# Designing a minibinder against a carboxypeptidase regulatory-like domain-containing protein

The target is a carboxypeptidase regulatory-like domain-containing protein from a Flavobacteriales bacterium.

Target sequence: MIRSLPFLFLLVPLSALRAQDTLRVQVYGAVVHAVTDLPVLEALVEWYDADGHRQAVNQTNNEGRYAFFVRTTGELELRVSENGFEPYNERLSVTPGESAREFTIRLVPK

Starting binder: MSELEKALEKFLNKEISYKELESVIKKYLEENEEEQPVLKLVLDQVKAASKMKDEGDEELTKIYDDQLTAFAEMVLEQ

A model of the two together, with the target as the first chain:
């Protein structure tokens, strides 16, 4: 009987630590030609954190689409490039508790 | 638990290869006629991770692996 009481105190801290460890936000969308709205295929889409470290990389698919699953909140920099287009840079704020964010990128032809 | 969820759990436990995960995702997409646009993009990421690993690019492999890990955790977290 008395032996079971100490184990109840040990379980609570682990649950609290697990709840604080991860925040996952999906960022997704399309990359399109700014004038024609046609999809831009195989464009390089990169995500940089506030410290300038590259956290994610994708190429757009045959529909001009991309997706990221991110663990970091706050400011991030989205960089998009493709031959024949001006480089694109955008700062995004990712809020805790967001489950998904759609963002369409319009690339300006050179 | 679906075959996809079982495979994602094995992936998090490092019990399944990128090629094996790719096969499960492909089968899931074939069996589910409903549009799955996000899962199609995840399939592309699994293929990219496999390619970067085969080419010995440790930095890009880690980046793709971290993205796949976040996806798996999101799906399984309920």
């Amino acid at each position: 009987m008395i032996r079971s009481l100490p184990f109840l105190f040990l379980l609570v801290p682990l649950s609290a630590l697990r709840a604080q460890d991860t925040l996952r936000v999906q960022v997704y969308g399309a990359v399109v030609h700014a004038v024609t709205d046609l999809p831009v295929l195989e464009a390089l889409v990169e995500w940089y954190d506030a410290d300038g470290h590259r956290q994610a990389v994708n190429q757009t698919n045959n529909e001009g689409r991309y997706a990221f699953f991110v663990r970091t909140t706050g400011e991030l920099e989205l960089r998009v490039s493709e031959n024949g287009f001006e480089p694109y840079n955008e700062r995004l704020s990712v809020t805790p508790g967001e489950s998904a964010r759609e963002f369409t990128i319009r690339l300006v032809p050179k | 638990m679906s075959e996809l969820e079982k495979a994602l759990e094995k992936f998090l436990n490092k019990e399944i290869s990128y090629k094996e995960l790719e096969s499960v995702i492909k089968k899931y997409l074939e069996e589910n006629e409903e549009e799955q646009p996000v899962l199609k993009l995840v399939l592309d990421q699994v293929k990219a991770a496999s390619k970067m690993k085969d080419e010995g690019d440790e930095e890009l492999t880690k980046i793709y692996d971290d993205q796949l890990t976040a996806f798996a955790e999101m799906v399984l977290e309920q």

Every structure here, and every gain, loss or tie in binding, is a computed estimate rather than a measurement.

1. What happens when the starting binder takes L41F and Q45A in helix 3, with A70M and A72I in helix 4? Computed binding stays about level, so the start remains the best design so far. Three side chains become larger and hydrophobic while one shrinks, but neither design docks reliably enough to assign contacts.

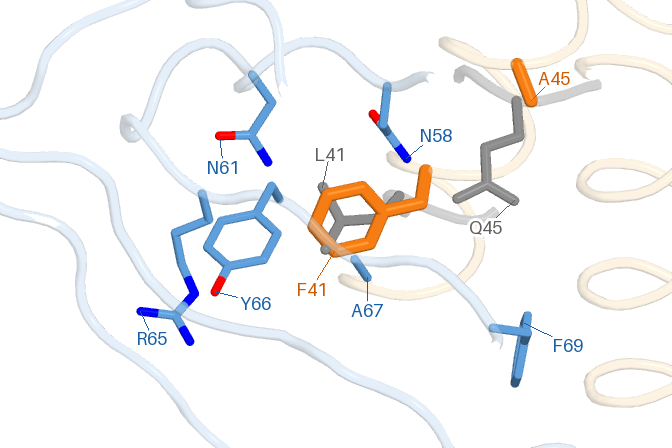
L41F and Q45A are shown with target N58, R65 and A67, with old side chains gray, new ones orange and target residues blue. Only one of the repeated predictions is pictured each time, with dashes for its possible hydrogen bonds; only those that persist from model to model count as bonds in the text.

2. How does the start respond to V38F and L41T in helix 3, plus L60K and E73A in helix 4? It is predicted to bind more weakly. Two leucines turn polar and an acid disappears, but with no dependable pose, contacts cannot explain the loss.

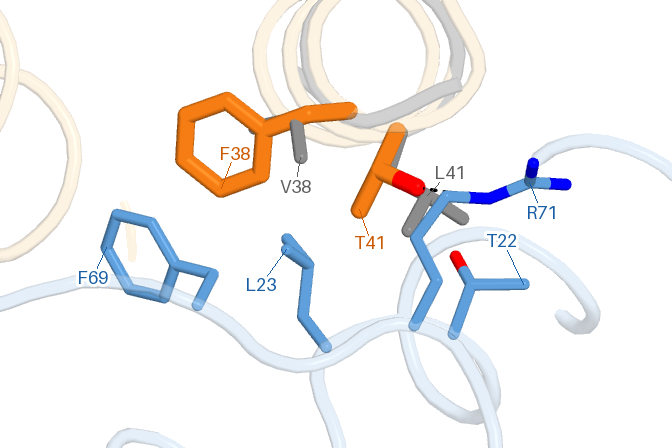
L41T and V38F are shown with target T22, L23, F69 and R71.

3. What about V38N, V42S, F71G and E73D in the same helices? The calculation disfavors them. Replacing hydrophobic residues with polar ones or glycine could destabilize the helices, though this is only an inference, since the docking remains uncertain.

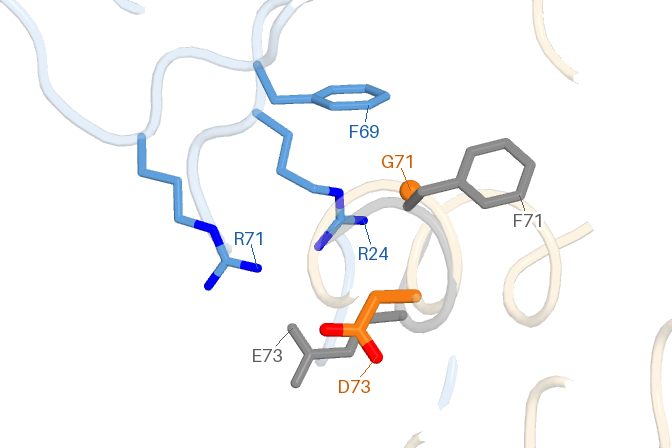
E73D and F71G are shown with target R24, F69 and R71.

4. Suppose helix 4 alone changes, through L60I, I63K, Y64W and E73I. What follows? Computed binding goes down. The helix gains a positive charge and loses a negative one, but there is still no trustworthy interface against which to judge this.

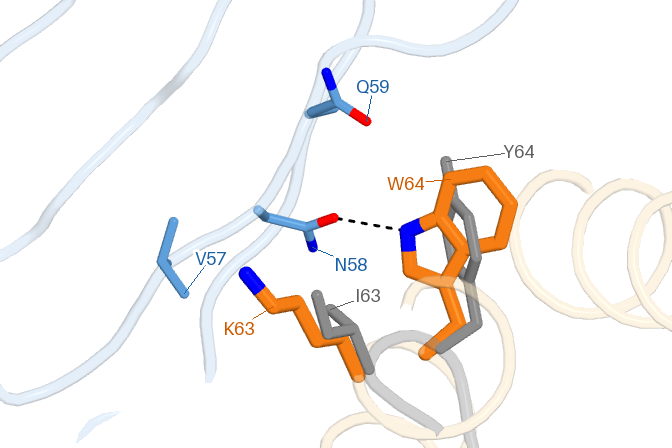
I63K and Y64W are shown with target V57, N58 and Q59.

5. How does V38I in helix 3 fare alongside D66I and Q67D in helix 4? Weaker binding is predicted, and the start is retained. An acid effectively moves one position along, displacing an amide. The pose is again unresolved, leaving the cause unknown.

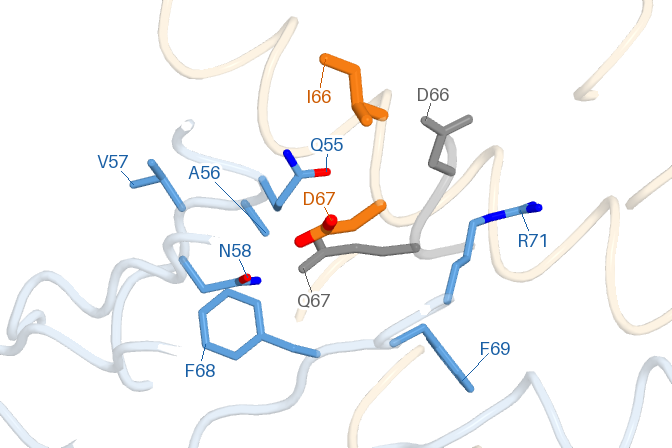
Q67D and D66I are shown with target A56, F68, F69 and R71.

6. What comes of E30K in helix 2, Q36N in a loop, V42I in helix 3 and A70M in helix 4? This variant is predicted to bind more tightly and becomes the best design so far. A credible pose emerges, with binder M70 lying against target R24, F69, V70 and R71. Flexible methionine plausibly suits this surface of aromatic ring and arginine stems. Binder I42 grazes target F69, while binder K30 and N36 make no lasting contact. A70M also featured in the neutral round 1, so it cannot take sole credit.

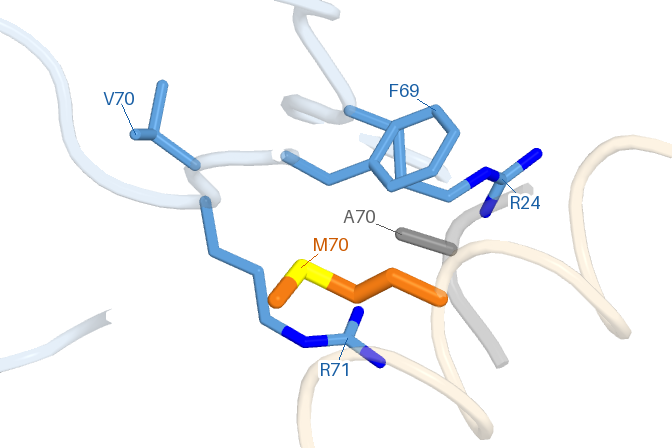
A70M is shown with target R24, F69, V70 and R71.

7. Building on round 6, what do M70Q, F71H, E73D and E77Q do in helix 4? Computed binding falls, and the pose becomes uncertain. Binder M70 and F71 both rested on target F69, which may suit more polar replacements poorly. Binder E73 formed salt bridges with target R24 and R71, and binder E77 with target R24. A shorter acid and a neutral amide could weaken those pairings.

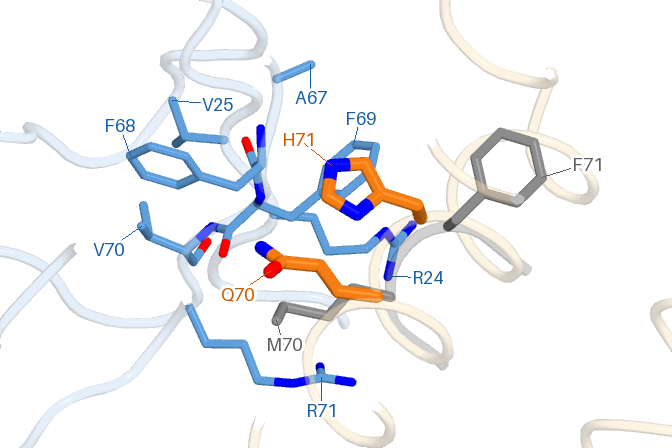
M70Q and F71H are shown with target R24, F69, V70 and R71.

8. How do Q67L, M70Y and E73D, all in helix 4, compare with round 6? The calculation strongly disfavors them. Binder Q67 lay against target A56, F68 and F69 and hydrogen-bonded to the backbone of that F69, which a leucine side chain cannot do. Tyrosine may also fit badly where methionine could bend. No reliable pose remains to test either idea.

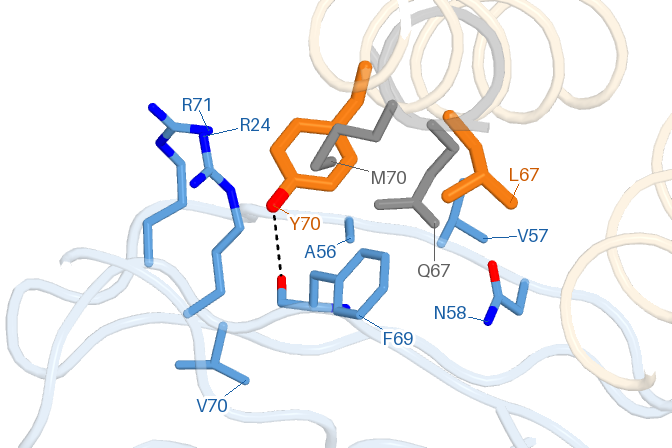
M70Y and Q67L are shown with target R24, A56, F69 and R71.

9. What if helix 4 instead receives E59W, Y64V, E73Q and E77W? Predicted binding is far weaker, with no clear docking. Binder E59 brushed target R54, and binder Y64 leaned on target V57. Neutralizing binder E73 and E77 removes their salt bridges to the target's arginines, a likely cost even though it also ends the charge repulsion between binder E77 and target D21.

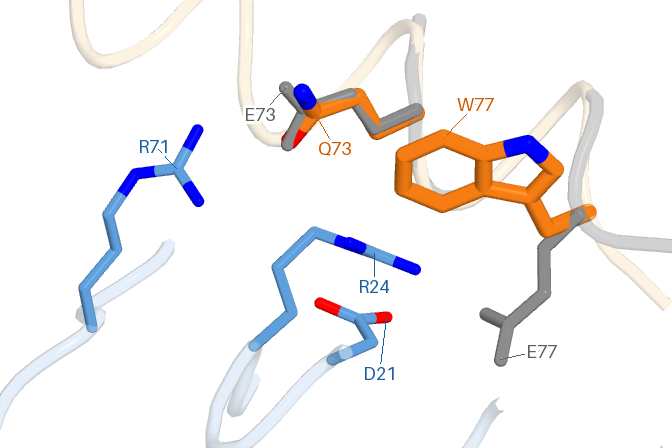
E77W and E73Q are shown with target D21, R24 and R71.

10. Where do L41Y and Q45L in helix 3, with L60I and E73D in helix 4, lead? Computed binding drops sharply and the pose is lost. Binder L41 sat against target N61, Y66 and A67, where tyrosine may be too bulky. Binder Q45 and L60 only skimmed the region around target V57. Shortening binder E73 again confounds the comparison.

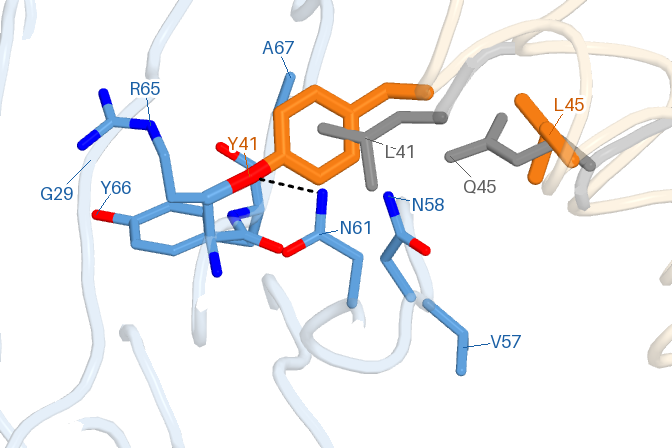
L41Y and Q45L are shown with target N58, N61, Y66 and A67.

11. What is the effect of I42M in helix 3 with Y64W, E73D and E77D in helix 4? The variant is expected to bind more weakly and has no settled pose. Binder I42 lightly touched target F69, and binder Y64 met target V57. Both acids keep their charge, so any cost there probably reflects aspartate's shorter reach toward the target's arginines.

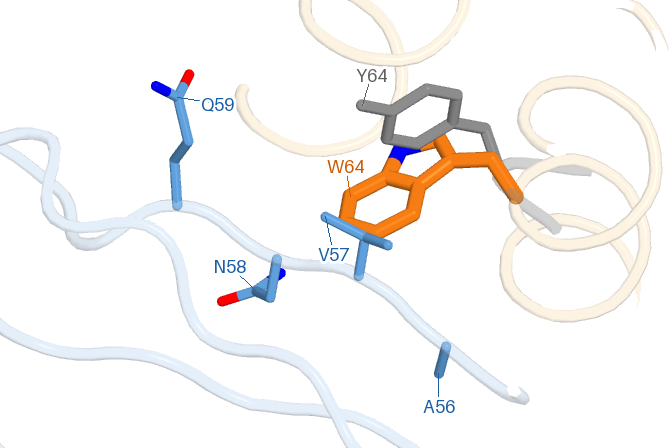
Y64W is shown with target A56, V57, N58 and Q59.

12. How about Q67E and E77D in helix 4, plus Q78L at the binder's tip? The calculation disfavors this set heavily, leaving round 6 as the best design so far. Glutamate resembles glutamine in shape but lacks its hydrogen-bond donor and would put a charge beside the backbone of target F69. Binder D77 may fall short of target R24, while binder Q78 had no persistent contact to lose. The variant's own contacts are unresolved.

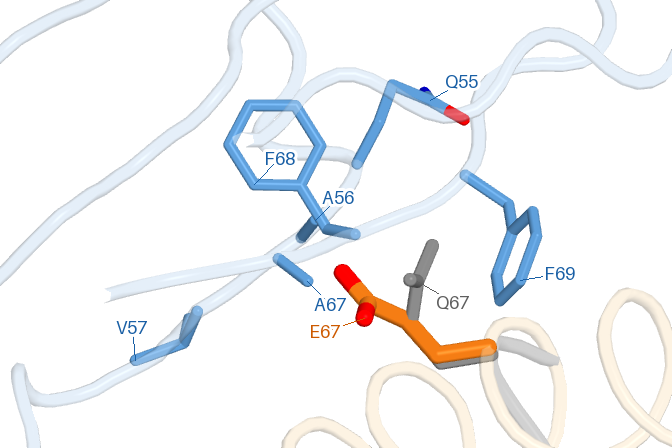
Q67E is shown with target A56, F68 and F69.

13. What do V38I and A48K in helix 3, with M74Y in helix 4, bring? Computed binding goes up, and all three are carried forward. Binder K48 hydrogen-bonds to target Q59, where alanine made no steady contact. Binder I38 keeps valine's light touch on target Q26 and adds one on target A67. Binder Y74 covers target F69 as methionine did, now with an aromatic ring. Binder Q67 loses its contact with target A56. The new hydrogen bond may help, but no substitution is isolated.

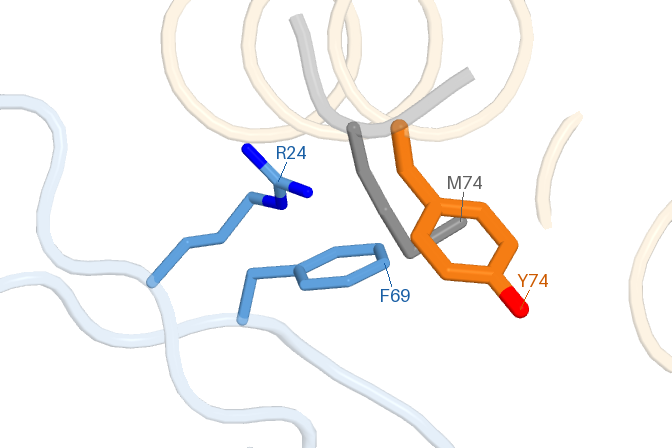
M74Y is shown with target R24 and F69.

14. Starting from round 13, what results from Q45M in helix 3 with M70A and Y74F in helix 4? The design is predicted to bind much more weakly, and its pose is no longer dependable. Methionine cannot reproduce binder Q45's hydrogen bond to the backbone of target V57. Alanine probably leaves a gap where binder M70 met target R24, F69 and R71. Y74F keeps the ring that met target F69 and removes only a hydroxyl.

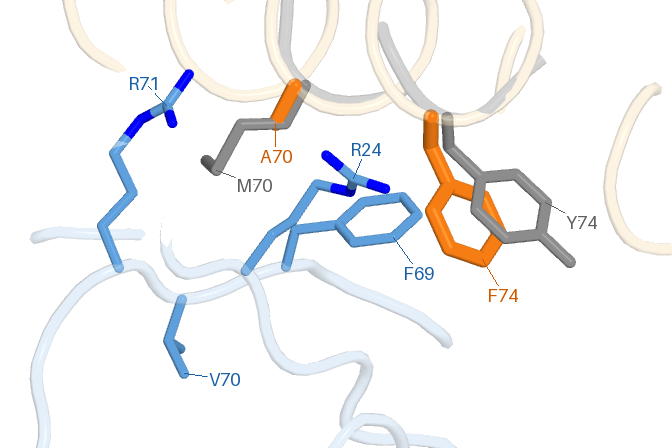
Y74F and M70A are shown with target R24, F69 and R71.

15. What happens with K26A in helix 2, S50F and M52E in helix 3, and E55D in a loop? The calculation strongly favors them, making this the best design so far. None of these positions steadily touches the target before or after, so their own contacts do not explain the gain. The pose shifts, however. Binder I38, L39 and L41 gain packing against target Y28, F69 and R65, respectively, and binder E35 no longer sits close to the like-charged target E63. Binder Q45 trades its backbone hydrogen bond from target V57 to target Q59. The substitutions may act indirectly, by changing how the helices sit.

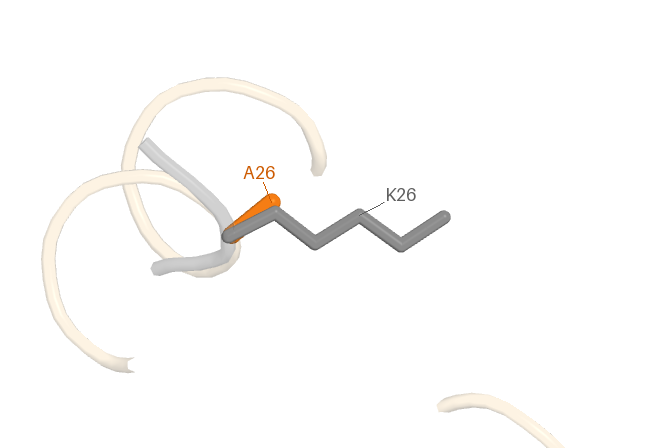
K26A is shown, with no target residue near enough to draw.

16. How does that design take I38M and Q45L in helix 3, with L60H and I63Y in helix 4? Computed binding plunges and the docking becomes unclear, so they are discarded. Leucine cannot supply binder Q45's backbone hydrogen bond. Binder I38 fitted against target Q26 and Y28, binder L60 against target V57, and binder I63 against target R54 and A56. Longer or ring-shaped replacements may spoil that fit.

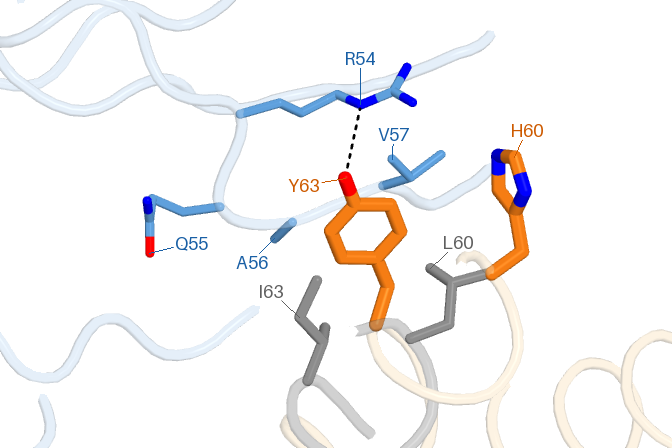
I63Y and L60H are shown with target R54, Q55, A56 and V57.

The best design overall is that of round 15, which also carries the substitutions of rounds 6 and 13. It is predicted to bind far more tightly than the start.

Final binder: MSELEKALEKFLNKEISYKELESVIAKYLKENEEENPILKLILDQVKKAFKEKDDGDEELTKIYDDQLTMFAEYVLEQ

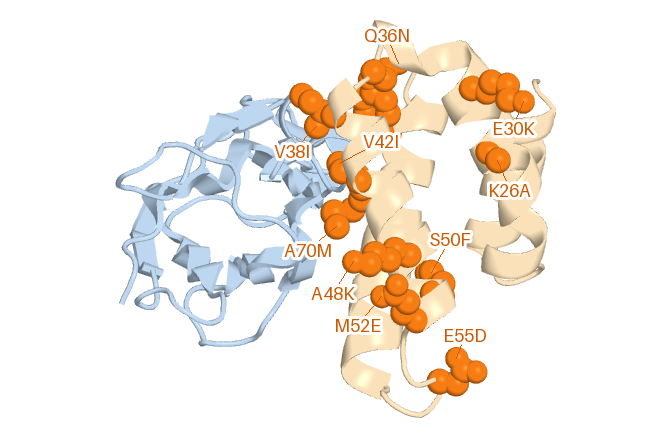
The whole final complex shows the target in pale blue, the binder in pale orange and side chains that differ from the start as orange spheres.

What does this target want? The predictions favor binder helices 3 and 4 lying across its strands, with binder L39, I42, M70 and Y74 providing hydrophobic cover around target F69. Aliphatic side chains at binder positions 38, 41, 60 and 63 extend the packing. Binder Q45, Y64 and Q67 hydrogen-bond to the backbone of target Q59, V57 and F69, respectively, and binder K48 also bonds to target Q59. Glutamates at binder positions 59, 73 and 77 pair with the target's loop arginines R54, R24 and R71.

The calculations disfavor sets that shorten or neutralize binder E73 and E77, replace binder Q45, Y64, Q67 or M70 in an established interface, or put rings at binder positions 41, 60 and 63. Because substitutions always came in groups, these preferences remain inferences, and positions away from the interface can matter too.